Mutational analysis of a minibinder against ribosomal protein bL27

The target is the bacterial large ribosomal subunit protein bL27.

Target sequence: MGKSRSGVNGRNSPGQRRGVKVHAGQTIRAGGIIVRQVGSHFHAGDNVGTGKDFTLFALKDGTVQFSTAGARRIVSVKPAE

Starting binder sequence: QLPYDLEGESEGNKFYYDVKLKSASAFEEALEEVEFMLTQFLKLFDNGTGTITFTYPDGTTETVTRTQEDLEEIAKALQ

Structure prediction before any mutation:
């Protein structure tokens, strides 16, 4: 059966939104790009930097985490140790 | 929509960015964005390098390298 059902239970975030380059729980190195966006749809949390054009990028090696604070979508990096 | 696409990766003190420009006129905006981002990692550089590869719409490429000294100068200008 050719339906794309991969990741139904393995997805840790609400699907790949436009501009999101990594999955929740995916490892990333400092400087890695997490979100390319127009405007501030995703917001920087811990260990995530915000570029001049609202690009979100990792400030440390670690694991990408997505969370919410009310209506805001937050992207953080949990350091490996 | 976005004037360029950006991907990045690092290994130790070496940082690599690939920029796919949608027009040649986006070069300076993209360069400034990556330079700003690199200044956020100054403490991680420890005599490292940032390498930025631009791919133009016609497929040609251009590579720009930034050292720790380059980024320190850029960071001072941002203050």
């Amino acid at each position: 059966m050719g339906k794309s059902r991969s990741g139904v239970n393995g997805r840790n975030s609400p699907g790949q939104r436009r501009g999101v380059k990594v999955h929740a729980g995916q490892t990333i190195r400092a400087g890695g790009i997490i979100v390319r966006q127009v405007g501030s749809h995703f917001h920087a949390g811990d260990n995530v930097g915000t570029g001049k054009d609202f690009t979100l990028f990792a400030l440390k090696d670690g694991t990408v985490q997505f969370s919410t604070a009310g209506a805001r979508r937050i992207v953080s990096v949990k350091p490996a140790e | 929509q976005l004037p360029y696409d950006l991907e990045g990766e690092s290994e130790g003190n070496k940082f690599y960015y690939d920029v796919k420009l949608k027009s040649a006129s986006a070069f300076e905006e993209a360069l400034e964005e990556v330079e700003f981002m690199l200044t956020q990692f100054l403490k991680l550089f420890d005599n490292g390098t940032g390498t930025i590869t631009f791919t133009y719409p016609d497929g040609t490429t251009e590579t720009v390298t930034r050292t720790q000294e380059d980024l320190e100068e850029i960071a001072k200008a941002l203050q």

All structures and outcomes described here come from computation, and none reflects a measured affinity.

(1) The first variant introduces E7D and Y17W into the starting design, which is the initial reference. Binder Glu7, on the first strand, grazes target Lys21 and Ile33, while Tyr17, on the second, rests against target Gly31 and Ile33 and hydrogen-bonds to the Gly31 backbone. The pair is predicted to be damaging. Asp7 forms a salt bridge with Lys21, and Trp17 keeps the hydrogen bond but leaves Ile33. Binder Phe15, Met37 and Phe41 also lose some packing, which may outweigh the polar gains.

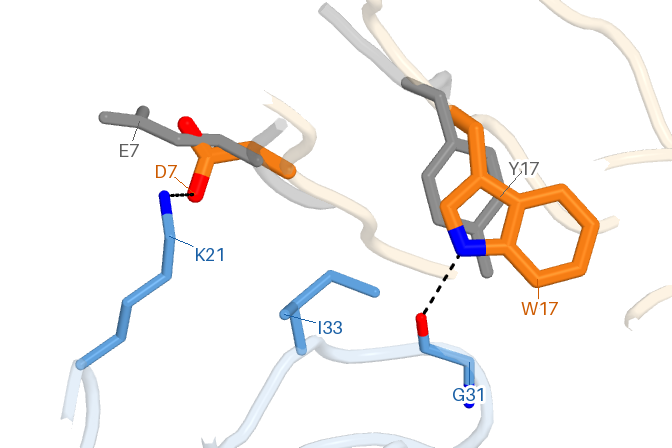
Y17W and E7D near target Lys21, Gly31 and Ile33, with old side chains in gray, new ones in orange and target residues in blue. The close-ups each come from a single predicted structure, whose polar contacts are dashed; the text counts only contacts that most of the models share.

(2) E9D and K14R alter binder residues on the first and second strands, neither in steady contact with the target. Together they are predicted to stabilize the complex, and this variant becomes the reference. Asp9 only brushes target Arg29, Ala30 and Gly31, and Arg14 finds no lasting partner. The benefit may be indirect, since binder Ser10 gains a backbone hydrogen bond to Arg29 and binder Met37 now reaches target Thr55.

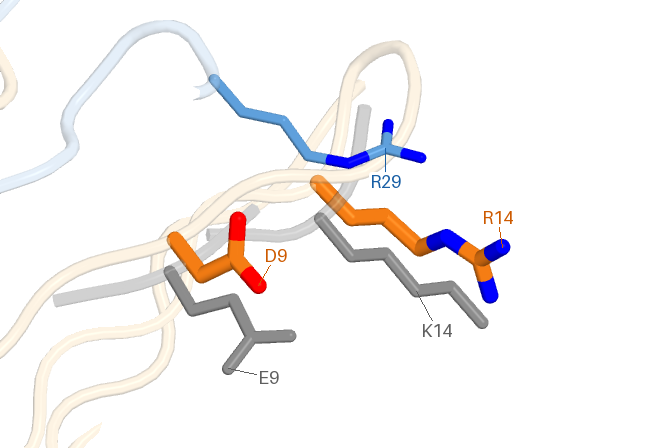
E9D and K14R, shown with target Arg29.

(3) L2I changes a binder loop residue lying against target Arg36 and Val38, and F36L removes a first-helix ring that covers target Gly51 and Lys52. The prediction is a strongly destabilized complex. Ile2 keeps its partners and adds target Gln37, whereas Leu36 retains only Lys52. Binder Glu33 also loses its hydrogen bond to the backbone of target Asp53. That may loosen the helix, although the contacts do not readily explain so large a penalty.

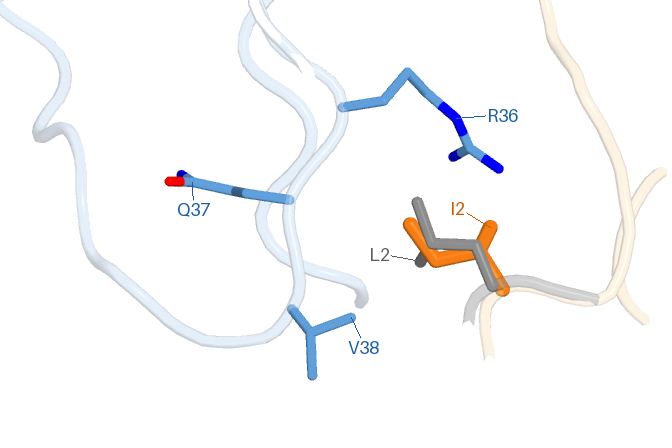
L2I beside target Arg36, Gln37 and Val38.

(4) D9F and F36W place larger aromatic groups at binder Asp9, which skims target Arg29 to Gly31, and at Phe36, over target Gly51 and Lys52. This combination is predicted to be severely damaging. Trp36 extends to target Thr50 and Phe57, but Phe9 has no steady contact and binder Met37 withdraws from target Thr55. An unpartnered hydrophobic ring or crowding along the helix could be responsible.

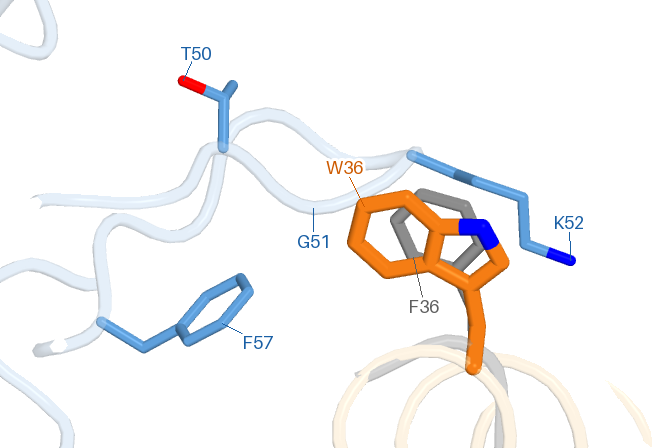
F36W among target Thr50, Gly51, Lys52 and Phe57.

(5) F36D and F41L both remove rings from the binder's first helix. Phe36 contacts target Gly51 and Lys52, and Phe41 sits on target Ala30, Gly31, Phe57 and Leu59. The mutations are predicted to be tolerated, with essentially no net change, and the reference is kept. Asp36 stays against Lys52, whose positive charge may suit it, though no salt bridge appears. Leu41 gives up Ala30, but binder Phe45 takes over that contact, Leu44 meets Leu59, and Gln40 hydrogen-bonds to the target Thr50 backbone. These binder neighbours plausibly compensate for the smaller side chains.

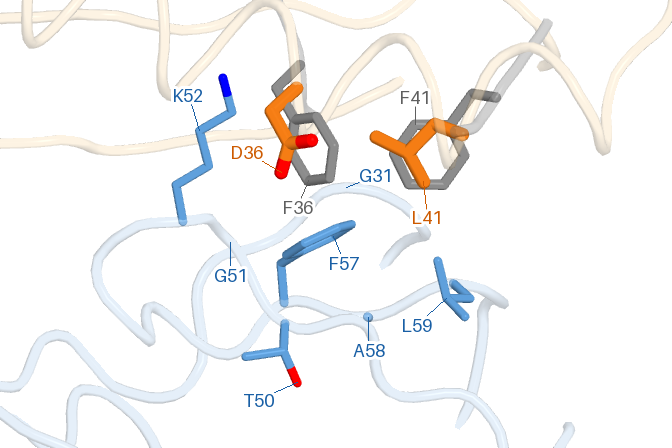
F41L and F36D with target Gly31, Gly51, Lys52, Phe57 and Leu59.

(6) Y4Q is paired with F41M. On the binder's first strand, Tyr4 lies along target Arg36, bonds to it through the backbone, and hydrogen-bonds to target Asp53; Phe41 occupies the nonpolar patch around target Phe57. The variant is predicted to destabilize the complex greatly. Met41 preserves the partners of the ring, while Gln4 keeps only the backbone bond. Loss of the tyrosine, which offers both a flat face and a hydroxyl, is thus the likelier cause, though it is not tested alone.

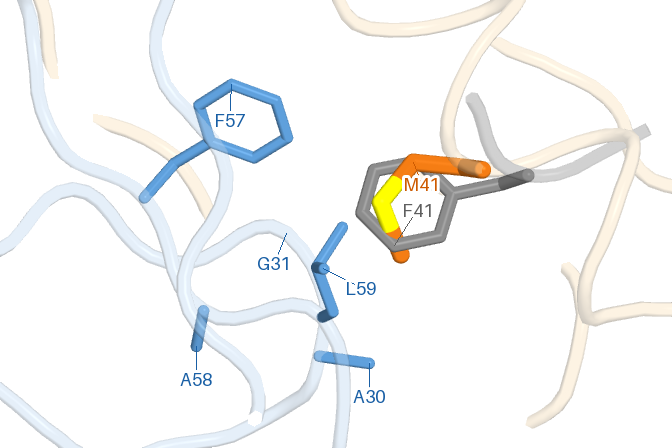
F41M against target Ala30, Gly31, Phe57, Ala58 and Leu59.

(7) E32Y and M37L lie in the binder's first helix, where Glu32 has marginal contact with target Lys52 and Met37 spans target Ile33, Thr55 and Phe57. Their joint effect is predicted to be highly damaging. Tyr32 leans on Lys52, Leu37 touches only Phe57, and the binder shifts on the target. Either the added ring or the shape of leucine may prevent the helix from sitting as before.

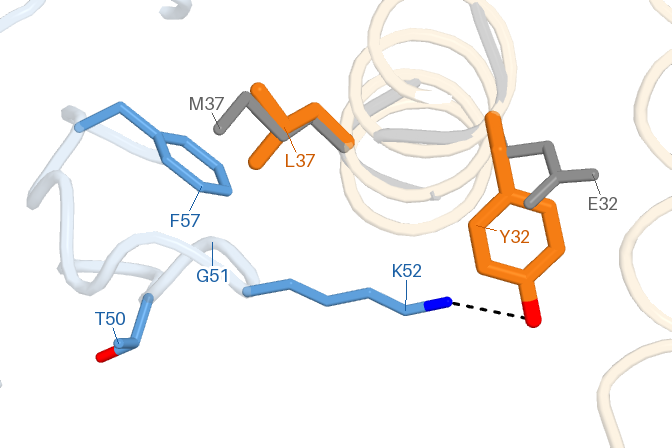
M37L and E32Y near target Thr50, Gly51, Lys52 and Phe57, with the old binder overlaid on the new pose.

(8) E29D shortens a residue of the same helix that has no regular target partner, and M37I replaces the methionine bridging target Ile33, Thr55 and Phe57. The result is predicted to be advantageous, so both mutations join E9D and K14R in the new reference. Ile37 contacts only Phe57, as Leu37 does, which suggests that the longer reach of methionine is dispensable. Binder Glu32 now forms a salt bridge with target Lys52. This may explain the gain, but neither mutation can be credited separately.

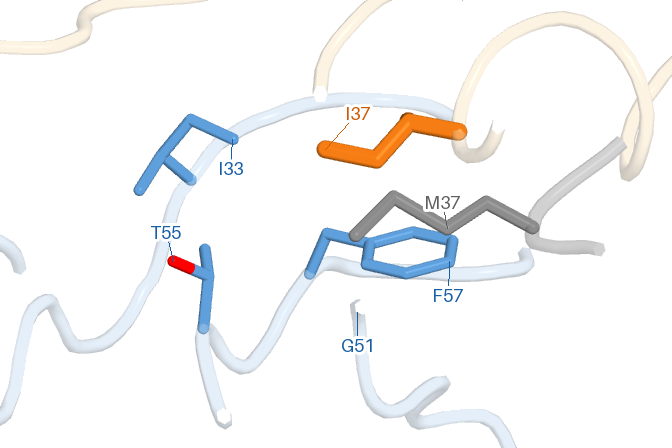
M37I with target Ile33, Gly51, Thr55 and Phe57.

(9) Y4R and G8Q modify the binder's first strand. Tyr4 engages target Arg36 and Asp53, and Gly8 passes close to target Gly31, Gly32 and Ile33. A large destabilization is predicted. The binder cannot be placed reliably, so new contacts cannot be assigned. Arg4 might be repelled by Arg36, and a side chain at position 8 might crowd the target loop.

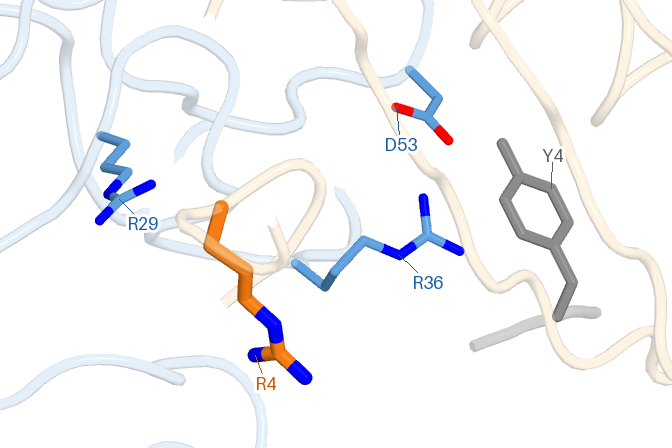
Y4R overlaid on the reference pose, with target Arg29, Arg36 and Asp53.

(10) L6R acts on a binder strand residue nestled against target Ile33 and Arg36. Its companion, E33D, shortens a helix residue that follows target Gly51 to Asp53 and hydrogen-bonds to the Lys52 and Asp53 backbone. These mutations are predicted to be very damaging. In the altered pose, Arg6 forms a salt bridge with target Asp61 but approaches the like-charged target Arg29, which pairs with Asp33. Binder Leu2 and Tyr4 both lose contacts. The new salt bridges apparently cannot replace the original packing and hydrogen bonds.

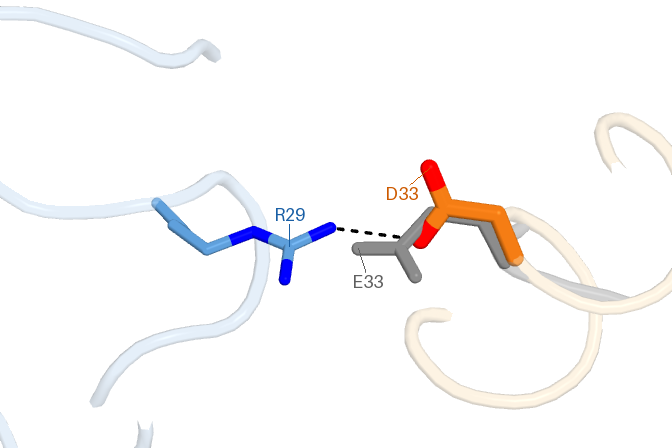
E33D and target Arg29, with the old binder overlaid on the new pose.

(11) The next variant carries S10H and F36P. Binder Ser10 hydrogen-bonds to target Arg29 and the Ala30 backbone, while Phe36 lies over target Gly51 and Lys52. The complex is predicted to be sharply destabilized, and no dependable arrangement emerges. Proline lacks the amide hydrogen needed within a helix, and histidine may be too bulky to substitute for the serine hydroxyl. Either could account for the result.

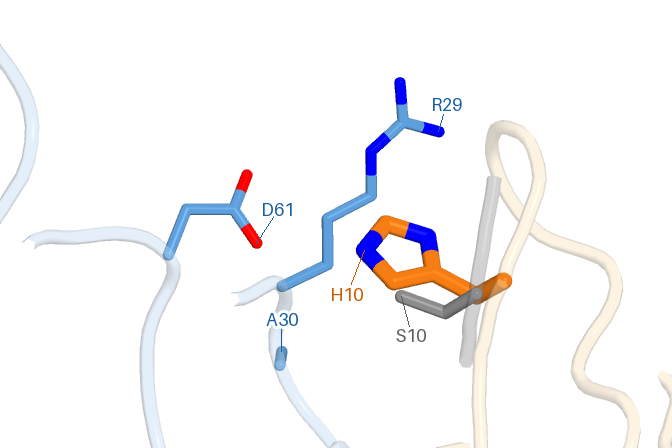
S10H overlaid on the reference pose, with target Arg29, Ala30 and Asp61.

(12) E33R reverses the charge of the binder glutamate that holds the backbone of target Lys52 and Asp53. L78F changes a second-helix residue without sustained target contact. The pair is predicted to be strongly damaging, leaving the binding mode uncertain. A positive charge might seem suitable near Asp53, but the arginine side chain cannot accept hydrogen bonds from backbone amides as a carboxylate can. An effect of Phe78 on the binder's fold is also possible.

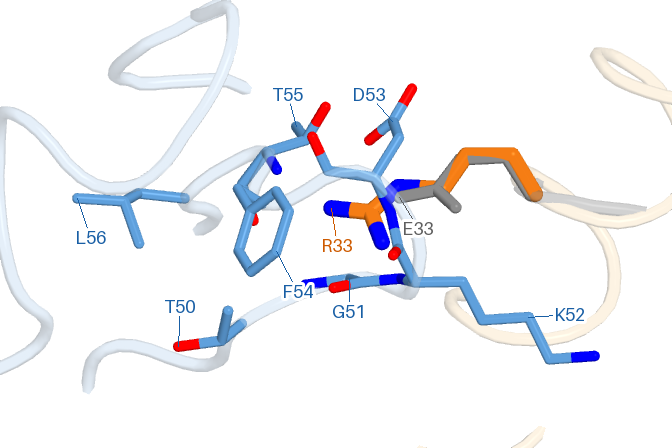
E33R overlaid on the reference pose, beside target Thr50 through Leu56.

(13) Y17K and L78V replace binder Tyr17, which contacts target Gly31 and Ile33, and Leu78, which lies outside the interface. They are predicted to destabilize the complex severely. No well-defined pose remains. Flexible, charged lysine probably cannot reproduce the way tyrosine covers a nonpolar surface while presenting a hydroxyl to the Gly31 backbone, although Val78 may contribute.

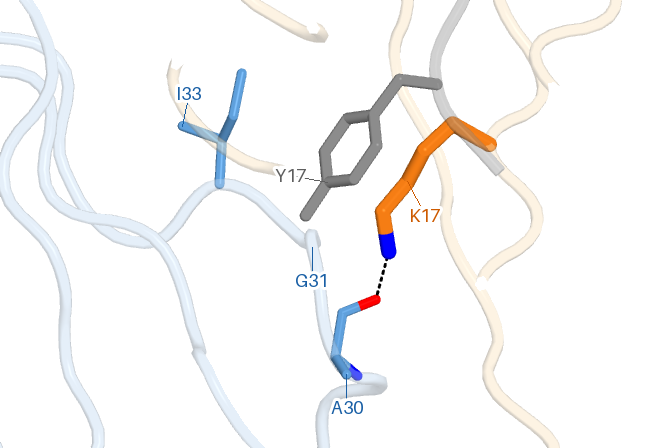
Y17K near target Ala30, Gly31 and Ile33.

(14) D9F is now combined with F41V. Binder Asp9 lightly touches target Arg29 and Ala30, and Phe41 covers target Ala30, Gly31, Phe57 and Leu59. The predicted effect is heavily damaging. Phe9 again has no steady partner, and binder Ser10 loses its bond to Arg29. Val41 reaches only Gly31 and Phe57, though binder Phe45 picks up Ala30. Valine may be too short for this patch, but D9F fares badly in both its pairings and could share the responsibility.

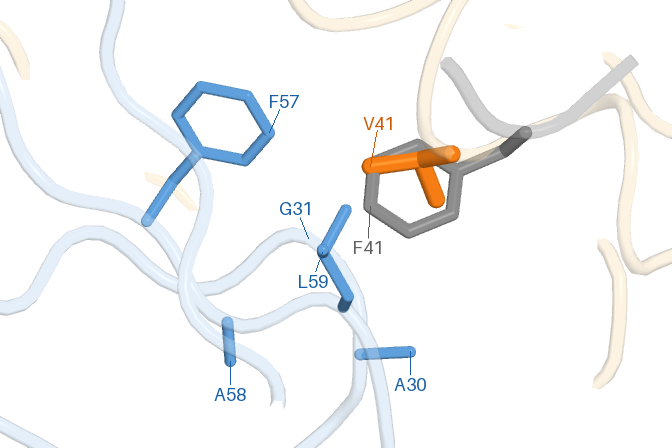
F41V facing target Ala30, Gly31, Phe57, Ala58 and Leu59.

(15) E7A and F36A trim two binder side chains to methyl groups. In the current reference, Glu7 forms a salt bridge with target Lys21, and Phe36 rests on target Gly51 and Lys52. The truncations are predicted to be greatly destabilizing, and the binder's position becomes unclear. Since variant 5 tolerates loss of the Phe36 ring, the cause may be the missing salt bridge or an alanine too small to reach Lys52.

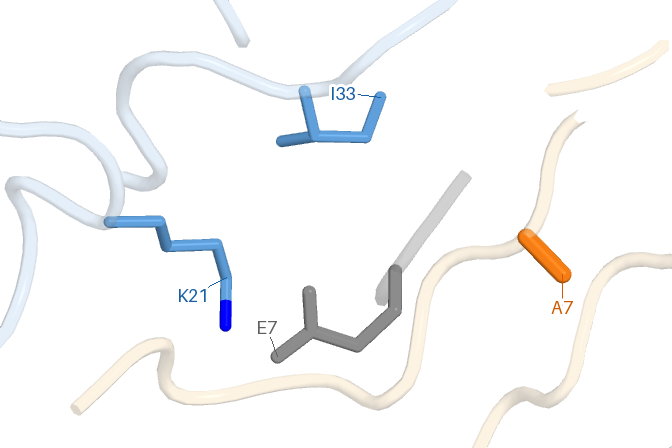
E7A overlaid on the reference pose, with target Lys21 and Ile33.

(16) E7K and D9P fall on the binder's first strand, where Glu7 pairs with target Lys21 and Asp9 grazes target Arg29 and Ala30. This variant is predicted to be highly damaging. Lys7 loses the salt bridge and merely brushes target Ile33, while Pro9 presses on target Gly31 and Gly32. Binder Gly8 and Glu11 gain backbone hydrogen bonds, but Ser10 releases Ala30, Phe15 leaves the target loop, and binder Arg14 nears the positive Arg29. The strands appear to settle into a less favorable arrangement.

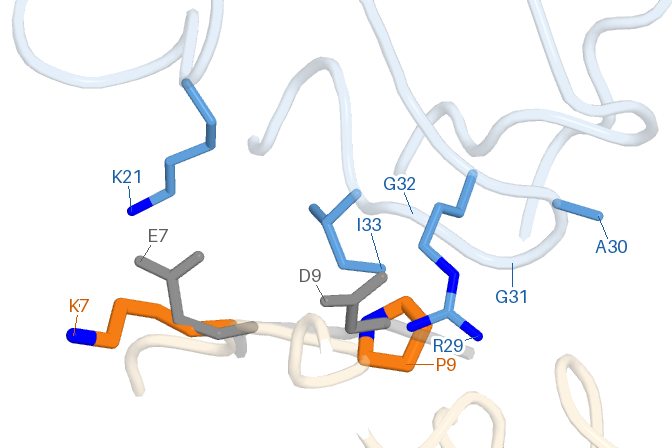
D9P and E7K with target Lys21 and Arg29 through Ile33.

The best design is variant 8, which carries E9D, K14R, E29D and M37I and is predicted to form a far more stable complex than the starting design.

Final binder sequence: QLPYDLEGDSEGNRFYYDVKLKSASAFEDALEEVEFILTQFLKLFDNGTGTITFTYPDGTTETVTRTQEDLEEIAKALQ

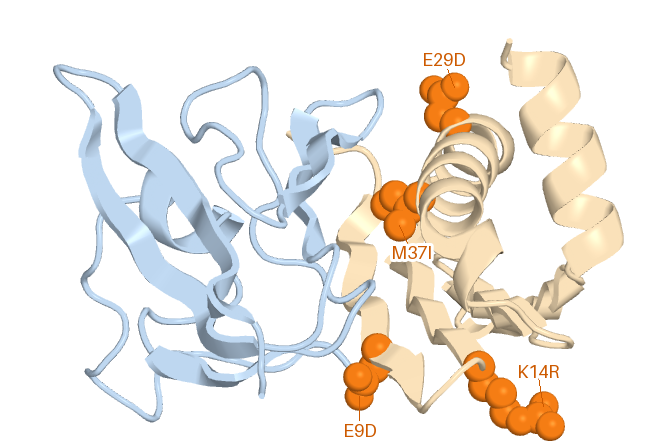
The final complex, with the target in pale blue, the binder in pale orange and side chains that differ from the start as orange spheres.

The predictions favor a binder whose strands follow the target from Arg29 to Arg36 while its first helix covers Gly51 to Leu59. On the binder's strands, they favor tyrosines at positions 4 and 17, where packing combines with hydrogen bonding, a small hydroxyl at 10, and nonpolar support from Leu6, Phe15 and the nearby loop residue Leu2. Acidic side chains at binder positions 7, 11 and 32 complement target Lys21, Arg29 and Lys52, respectively.

On the helix, the favored design uses Glu33 to reach the backbone of target Lys52 and Asp53, and gathers Ile37, Gln40 and a large hydrophobic residue at 41 around target Phe57. Phenylalanine suits binder positions 36 and 41, although Asp36 with Leu41 is tolerated.

Because the mutations come in pairs, preferences at single positions remain inferences. With that caution, the predictions disfavor positive charges at binder positions 4, 6, 7, 17 and 33, added bulk at 8 to 10, and proline in the contacting strand or helix. The predicted gains come from conservative changes that leave the main contacts in place and coincide with new polar contacts by neighbouring residues.